# Redesigning an antibody against a Rieske domain-containing protein

A loop lysine stood out on the target, a Rieske domain-containing protein from Cohnella: both chains of the starting antibody Fv met it, within a site rich in arginines and other lysines.

Target sequence: MSEQWNRHEVCAEGELLPGMRKVITIRKQEVVVLNVDGQLYAIQNRCPHMGVPLEYGAVCGTMVPSEPGSHVYGCHNMIIKCPLHGWEYSLESGQNIFALEKVKIRTYKVNVDDNTVYVLTPIR

Starting antibody: VH: QVQLVQSGAEVKKPGSSVKVSCKASGGNFDDYIDSWVRQAPGQGLEWMGGIDNANGETNYAQKFQGRVTITADESTSTAYMELSSLRSEDTAVYYCARSSTIELDGAMDVWGKGTTVTVSS VL: QSVLTQPPSVSAAPGQKVTISCSGSSSNSRYDADSWYQQLPGTAPKLLIYDNNERLSGIPDRFSGSKSGTSATLGITGLQTGDEADYYCGTSDPGNLSLYVFGGGTKLTVL

A model of the two together, with the target as the first chain:
Amino acid sequence: MSEQWNRHEVCAEGELLPGMRKVITIRKQEVVVLNVDGQLYAIQNRCPHMGVPLEYGAVCGTMVPSEPGSHVYGCHNMIIKCPLHGWEYSLESGQNIFALEKVKIRTYKVNVDDNTVYVLTPIR
Amino acid sequence: QVQLVQSGAEVKKPGSSVKVSCKASGGNFDDYIDSWVRQAPGQGLEWMGGIDNANGETNYAQKFQGRVTITADESTSTAYMELSSLRSEDTAVYYCARSSTIELDGAMDVWGKGTTVTVSS
Amino acid sequence: QSVLTQPPSVSAAPGQKVTISCSGSSSNSRYDADSWYQQLPGTAPKLLIYDNNERLSGIPDRFSGSKSGTSATLGITGLQTGDEADYYCGTSDPGNLSLYVFGGGTKLTVL
Repeated sequence: MSEQWNRHEVCAEGELLPGMRKVITIRKQEVVVLNVDGQLYAIQNRCPHMGVPLEYGAVCGTMVPSEPGSHVYGCHNMIIKCPLHGWEYSLESGQNIFALEKVKIRTYKVNVDDNTVYVLTPIR
Repeated sequence: QVQLVQSGAEVKKPGSSVKVSCKASGGNFDDYIDSWVRQAPGQGLEWMGGIDNANGETNYAQKFQGRVTITADESTSTAYMELSSLRSEDTAVYYCARSSTIELDGAMDVWGKGTTVTVSS
Repeated sequence: QSVLTQPPSVSAAPGQKVTISCSGSSSNSRYDADSWYQQLPGTAPKLLIYDNNERLSGIPDRFSGSKSGTSATLGITGLQTGDEADYYCGTSDPGNLSLYVFGGGTKLTVL
């Protein structure tokens, strides 16, 4: 193994159903774990913009690049919006969608083992 | 692994500015938190400020607020600290330091060798 | 004005144990120290302990960290003359890891 992981227990798998969220604390960081249509994501709970909790952000899609004068909705359920000013981040990569500034949120690996959901962090 | 290489010693006059560079070799620039820490002769460590390289968020110690600017150039993997309105009390060794994984919660496991800045008239 | 308070110096003989304390504010546990650094003469600091009691890889197990209330403690057993150094505690802001504080430092003399 070239890399090993610390496992941080979140909850039983049946306690995190689609549409639900769970916040855990890993030492000094809050991490929000989301079930979005059966897909699990873990992201930092702190929005870099003003530090508000992302646990209250809407999961949605966004307007994607399109022809001038049209509006195309895409990326359904792949985006979380900061609740304060609506900054949008990819749940998968953490990247700010519009890239007006080089802003990113931390993402974490999620594992389900023996019906238990874990957030994974690298061993130091 | 990650090495932090700092720019060379500087001799400056009061009222001028100094900009110290810190180039990282190895590692991914976006994954780390970088700090600047100074140490005057015979004194303890003094945290000046830091930057979260993932999101560009900066923080400065109150003592240096308004005089220090910390920036980073992602394309060259180089962080910078600029201190303005220099006084003789700013004579110190200036370190860059890195928290190289989120598991450290900002604790600094990688350090540059330091840059001596001397402020004299 | 320091958030983290350390004794200015401690001393002990070779082979003995020493502890170095680091006290945060009793009214605000936000800045309780969780990290320890060693600075040998003429060198940059070196991280020893993080997350209260986790040793960084390569640090001998005679270095240990612990916490009781708002007070953190670095323990060093089997003291060697090479342990003579300055020791600093530190911590980040729990809500903002790019915001950091150091204690004032403790000079360890091995007699």

That lysine, target Lys28, formed a salt bridge with light Asp34 and hydrogen bonds with light Thr91 and light Ser92. Antibody residues are marked heavy or light, and all others belong to the target. Numbering runs sequentially along each chain, not by an antibody scheme. All structures and binding outcomes were computed, not measured at the bench.

1. The first step changed light Pro94 to Val in CDR-L3, where the proline rested against target Lys28. The model said the interface remained about as strong, so the starting design was kept. Valine only grazed the lysine, while light Gly95 traded a backbone hydrogen bond to Arg46 for one to Lys28, perhaps an even exchange.

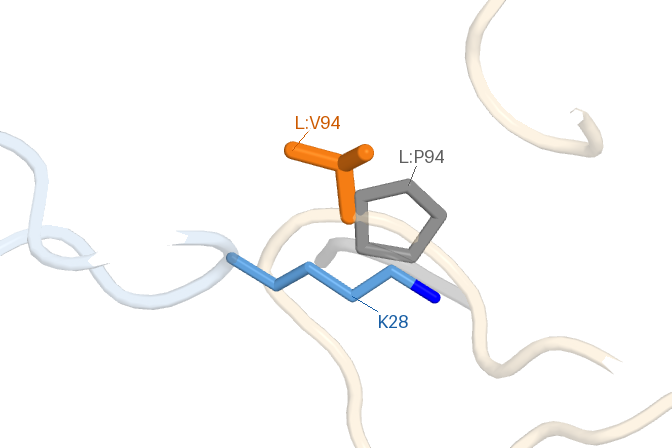
Light Pro94 to Val beside target Lys28, with the old side chain gray, the new one orange and the target blue. These views use one predicted model apiece and draw its polar contacts as dashes; some don't hold up in repeat predictions, and the text doesn't count them.

2. This step combined heavy Ile33 to Tyr in CDR-H1 with heavy Glu103 to Phe in CDR-H3. The isoleucine had brushed target Arg106; the glutamate had formed a salt bridge with Arg27 and touched Thr121 and Pro122. The variant was predicted to keep about the same affinity and was set aside. Tyrosine still only brushed Arg106, and phenylalanine lay against Pro122 and Arg124, where ring packing may have offset the lost salt bridge.

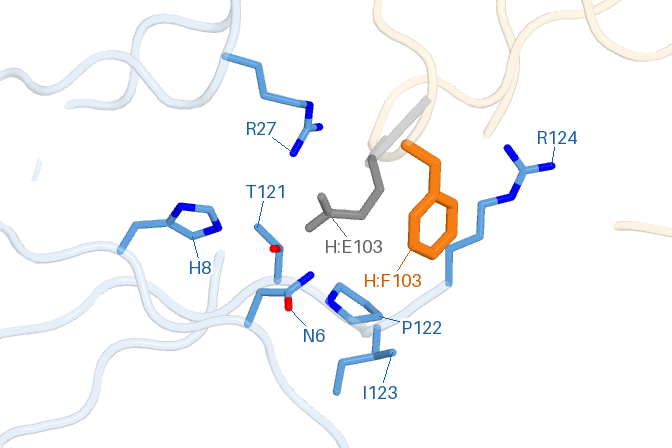
Heavy Glu103 to Phe among target Arg27, Thr121, Pro122 and Arg124.

3. Light Pro94 to Gln again replaced the proline lying against target Lys28. With this change, predicted affinity stayed about where it was, and the proline was retained. Glutamine kept the lysine contact, suggesting that a flexible polar side chain could stand in for the ring.

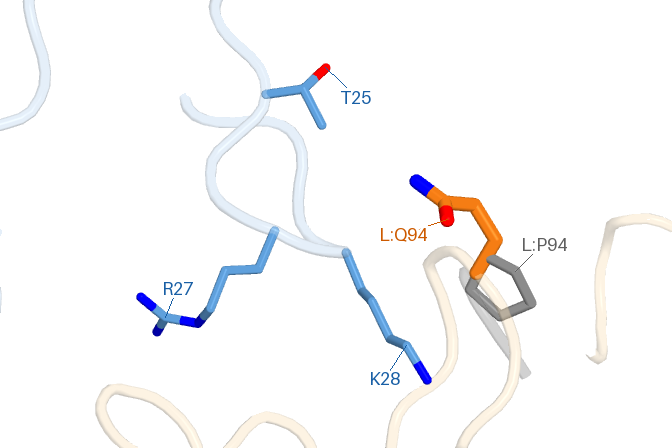
Light Pro94 to Gln near target Thr25, Arg27 and Lys28.

4. Heavy Ala54 to Leu in CDR-H2 came with heavy Glu103 to Trp. The alanine had skimmed target Lys102, Val103, Lys104 and Arg106, while the glutamate engaged Arg27, Thr121 and Pro122. Introducing the pair raised predicted binding, and both were carried forward in the best design so far. Leucine settled against Lys104, Ile105 and Arg106; tryptophan lay against Arg124 and kept a backbone hydrogen bond to Arg27. Lysine and arginine have long hydrocarbon stems that larger nonpolar groups can cover, which may explain the gain, although neither change was tested alone.

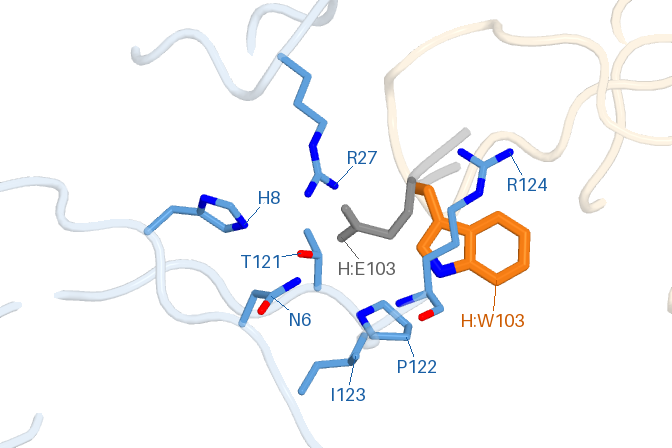
Heavy Glu103 to Trp among target Arg27, Thr121, Pro122 and Arg124.

5. Light Asp34 to Glu lengthened the CDR-L1 acid paired with target Lys28. The model indicated an interface of similar strength, and the change was not kept. Glutamate preserved the salt bridge and added packing against the lysine, so either length of acid apparently served.

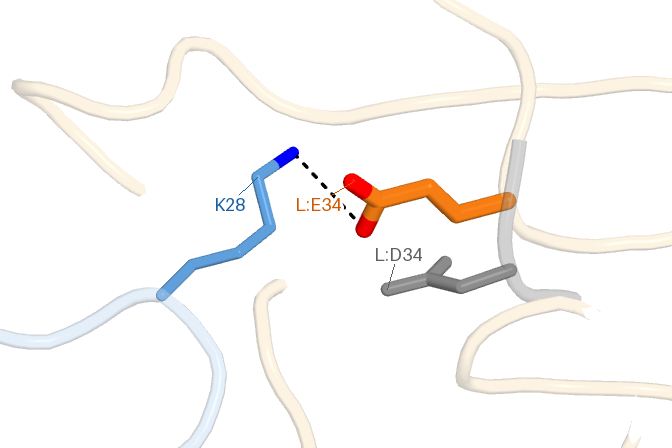
Light Asp34 to Glu beside target Lys28.

6. Heavy Asp105 to Tyr replaced a CDR-H3 acid that, at this stage, touched target Arg27 and formed a salt bridge with Arg124. The variant was predicted to lose much of its affinity and was discarded. The antibody could no longer be placed reliably, leaving no contacts to interpret. Lost charge, added bulk or both may have been responsible.

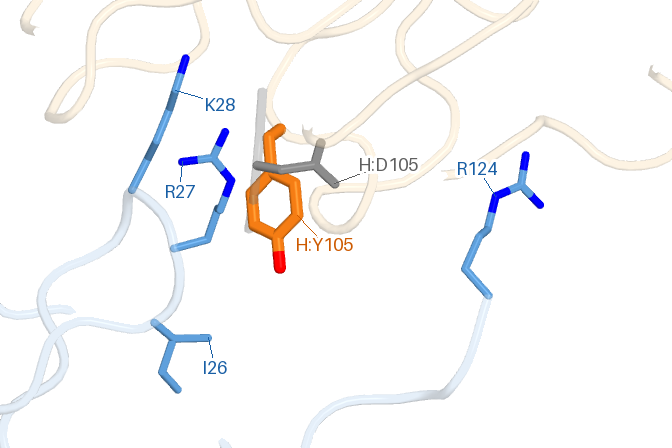
Heavy Asp105 to Tyr near target Arg27, Lys28 and Arg124.

7. Light Leu56 to Phe altered a CDR-L2 position with no consistent target contact. With phenylalanine, computed affinity was essentially unchanged, and leucine stayed. The ring found no lasting partner either, probably because the position lay outside the working interface.

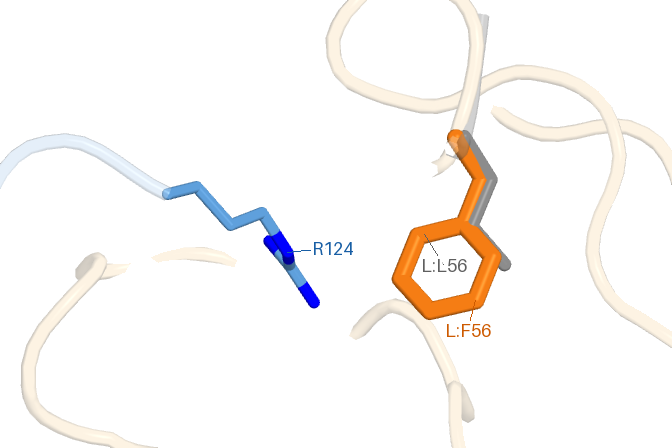
Light Leu56 to Phe, shown with target Arg124.

8. Heavy Asp52 to Ser replaced the CDR-H2 acid that formed a salt bridge with target Arg106. Introducing serine left predicted binding intact, and the change was not adopted. Serine made no stable contact, but heavy Asp30 gained salt bridges to Lys102 and Lys104, which may have compensated.

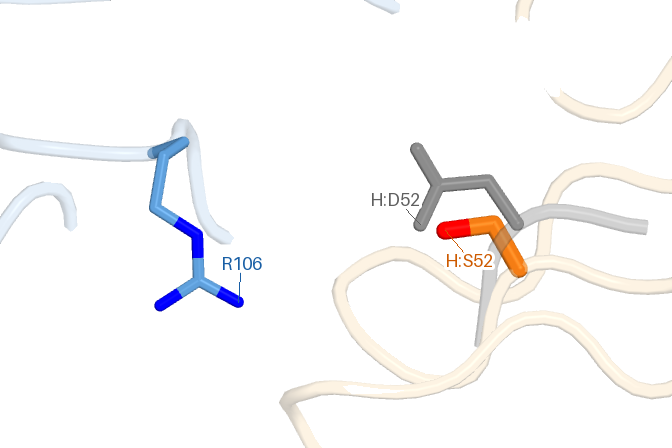
Heavy Asp52 to Ser beside target Arg106.

9. Light Asp32 to Glu extended a CDR-L1 residue that only just reached target Lys28. The model judged the interface about equally strong, so the best design so far stood. Glutamate had no regular partner, suggesting that the extra reach offered little here.

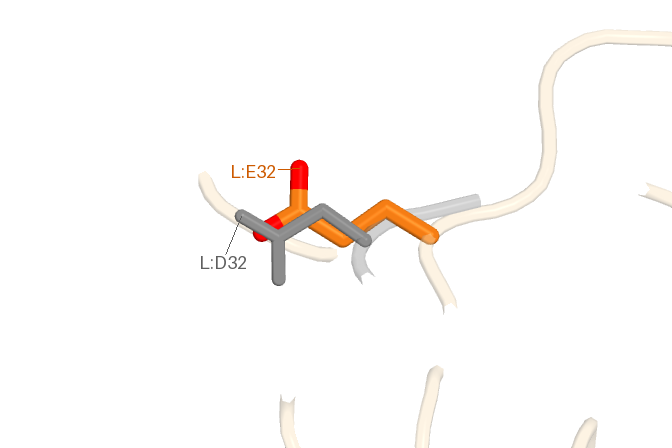
Light Asp32 to Glu, with no target residue near enough to draw.

10. Light Asp32 to Pro put a rigid, uncharged residue at the same position on the fringe of target Lys28. This variant was expected to retain its affinity and was not carried forward. Proline made no persistent contact, although the heavy chain gained contacts with Lys102 and Pro122. The charge at this position seemed dispensable.

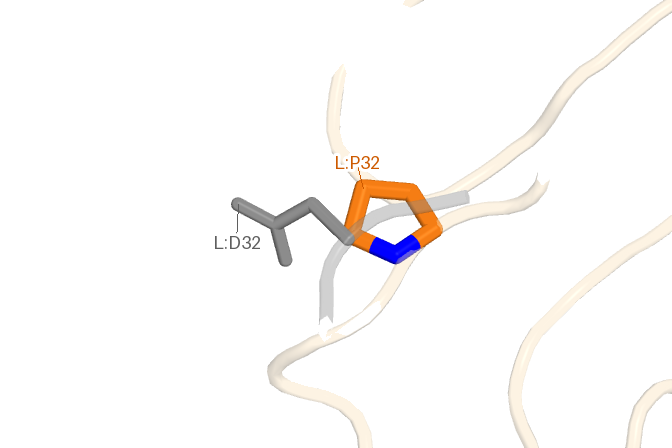
Light Asp32 to Pro, with no target residue within drawing range.

11. Heavy Asp52 to Tyr and heavy Asp105 to Asn replaced the acids paired with target Arg106 and Arg124, respectively. With both changes, predicted affinity fell, and they were dropped. Tyrosine merely grazed Gln44 and Arg106, while asparagine stayed against Arg27 and hydrogen-bonded to Gln29. Losing two salt bridges on so basic a surface was a plausible cause, though the cost could not be assigned to either change.

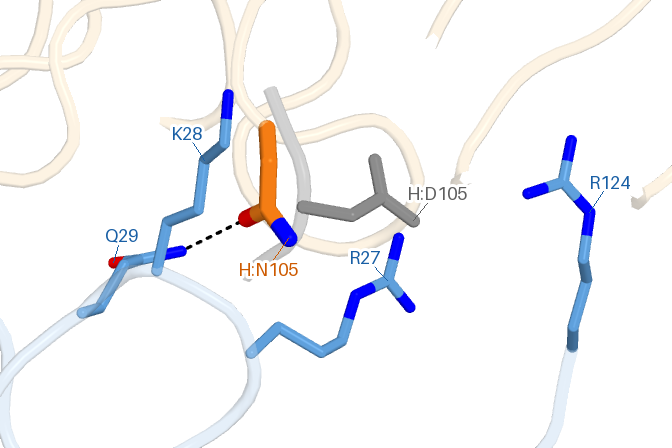
Heavy Asp105 to Asn among target Arg27, Lys28, Gln29 and Arg124.

12. Heavy Leu54 to Glu placed an acid where leucine had covered target Lys104, Ile105 and Arg106. The model said this greatly weakened the interface, and leucine was retained. No dependable binding arrangement emerged. Despite its two positive residues, this patch probably favored nonpolar contact, since burying a carboxylate means stripping away its water.

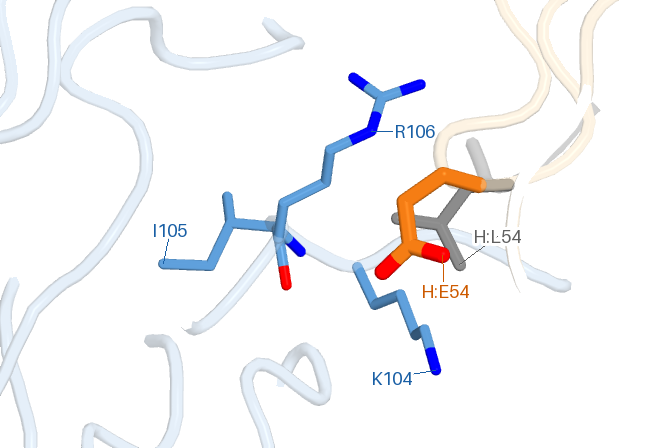
Heavy Leu54 to Glu beside target Lys104, Ile105 and Arg106.

13. Heavy Asp52 to Asn exchanged the partner of target Arg106 for a neutral residue of similar size. The variant was predicted to match the affinity of the best design so far and was set aside. As with serine, the salt bridge disappeared while heavy Asp30 gained one to Lys104, again suggesting compensation.

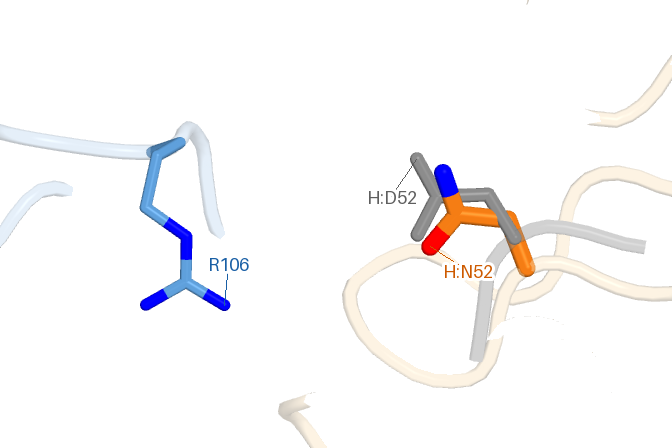
Heavy Asp52 to Asn beside target Arg106.

14. Heavy Asn55 to Ser shortened a CDR-H2 side chain resting on target Pro48. With serine, modelled affinity rose, and the change joined the best design so far. Serine still touched Pro48, and heavy Trp103 gained contacts with Gln29, Tyr108 and Thr121. The smaller residue may have acted indirectly, letting the heavy chain seat more closely.

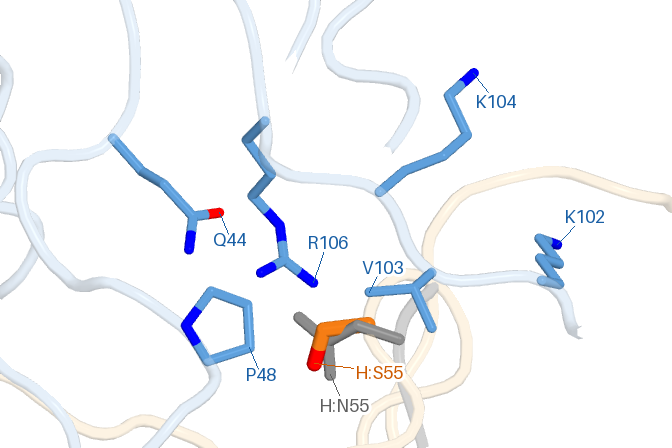
Heavy Asn55 to Ser near target Gln44, Pro48, Lys104 and Arg106.

15. Light Asp34 to Gln substituted an amide for the acid paired with target Lys28. Introducing glutamine sharply lowered predicted binding, so aspartate stayed. Glutamine held no steady contact, the antibody shifted on the target, and heavy Trp103 lost Gln29 and Tyr108. Because the similarly sized glutamate had been tolerated, the missing negative charge was the likely cause.

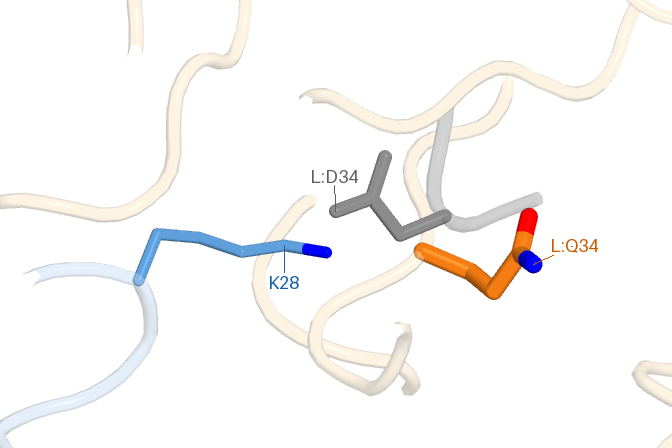
Light Asp34 to Gln, shown with target Lys28.

16. Light Pro94 to Ile replaced a proline that by now only brushed target Lys28. The model reported a stronger interface, and the change was carried forward. Isoleucine touched the lysine just as lightly, so the contacts did not explain the gain. Valine and glutamine had made little difference here, though both were tried in the starting design.

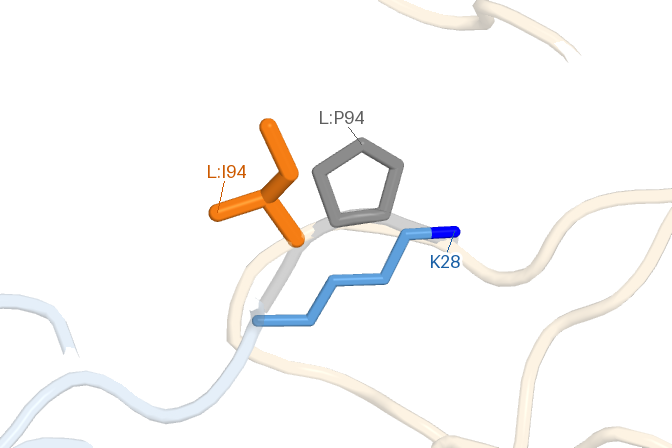
Light Pro94 to Ile beside target Lys28.

17. Light Asp51 to Gly in CDR-L2 was paired with light Gly95 to Arg in CDR-L3. The aspartate had grazed target Arg27 and Arg124, and the original glycine had shared a backbone-to-backbone hydrogen bond with Lys28. The variant was predicted to suffer a large loss of affinity and was discarded. Arginine formed a salt bridge with target Glu30, but the backbone bond vanished, and light Gly51 scarcely reached Arg27. That lost bond, or the more positive charge facing a basic site, may have been responsible; the two changes were not separated.

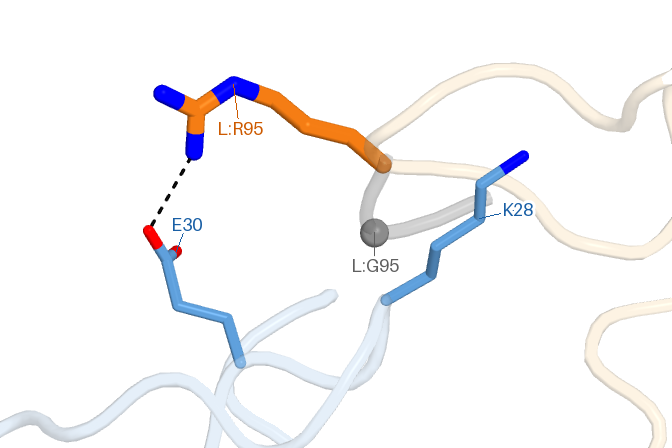
Light Gly95 to Arg near target Lys28 and Glu30.

The best design overall came from step 16 and carried heavy Ala54 to Leu, heavy Asn55 to Ser, heavy Glu103 to Trp and light Pro94 to Ile. Its predicted binding was far better than that of the starting antibody, with moderate confidence in the modelled interface.

Final antibody: VH: QVQLVQSGAEVKKPGSSVKVSCKASGGNFDDYIDSWVRQAPGQGLEWMGGIDNLSGETNYAQKFQGRVTITADESTSTAYMELSSLRSEDTAVYYCARSSTIWLDGAMDVWGKGTTVTVSS VL: QSVLTQPPSVSAAPGQKVTISCSGSSSNSRYDADSWYQQLPGTAPKLLIYDNNERLSGIPDRFSGSKSGTSATLGITGLQTGDEADYYCGTSDIGNLSLYVFGGGTKLTVL

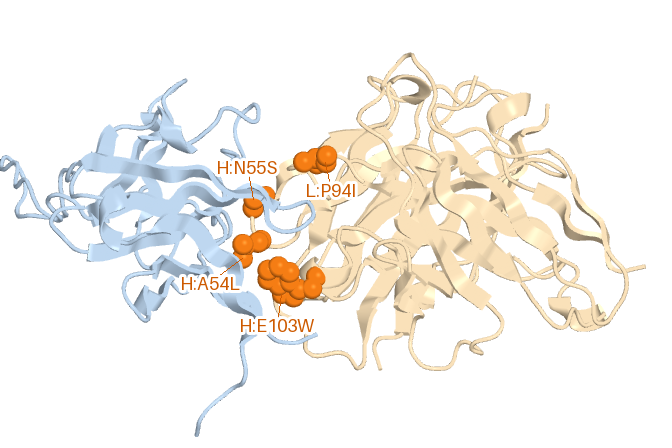
The whole final complex, with the target pale blue, the antibody pale orange and the side chains that differ from the start as orange spheres.

The predictions favored a binder that met this basic site with both acids and nonpolar packing. Target Lys28 called for an acid at light 34, supported by hydrogen bonds from light Thr91, light Ser92 and the backbone of light Gly95. Aspartate was preferred at heavy 105, where it finally paired with Arg27. Heavy Glu57 and heavy Glu74 formed salt bridges with Arg46 and Lys102 but were never varied, while the acid at heavy 52 could give way to serine or asparagine.

For packing, the favored combination was leucine at heavy 54, against target Lys104 through Arg106, and tryptophan at heavy 103, against Pro122 and Arg124. A small serine at heavy 55 and an isoleucine at light 94 each improved predicted binding further. The predictions argued against neutralizing light 34, placing a bulky neutral ring at heavy 105, removing the acids at heavy 52 and heavy 105 together, or combining glycine at light 51 with arginine at light 95. They also disfavored an acid at heavy 54, even with positive target residues on both sides.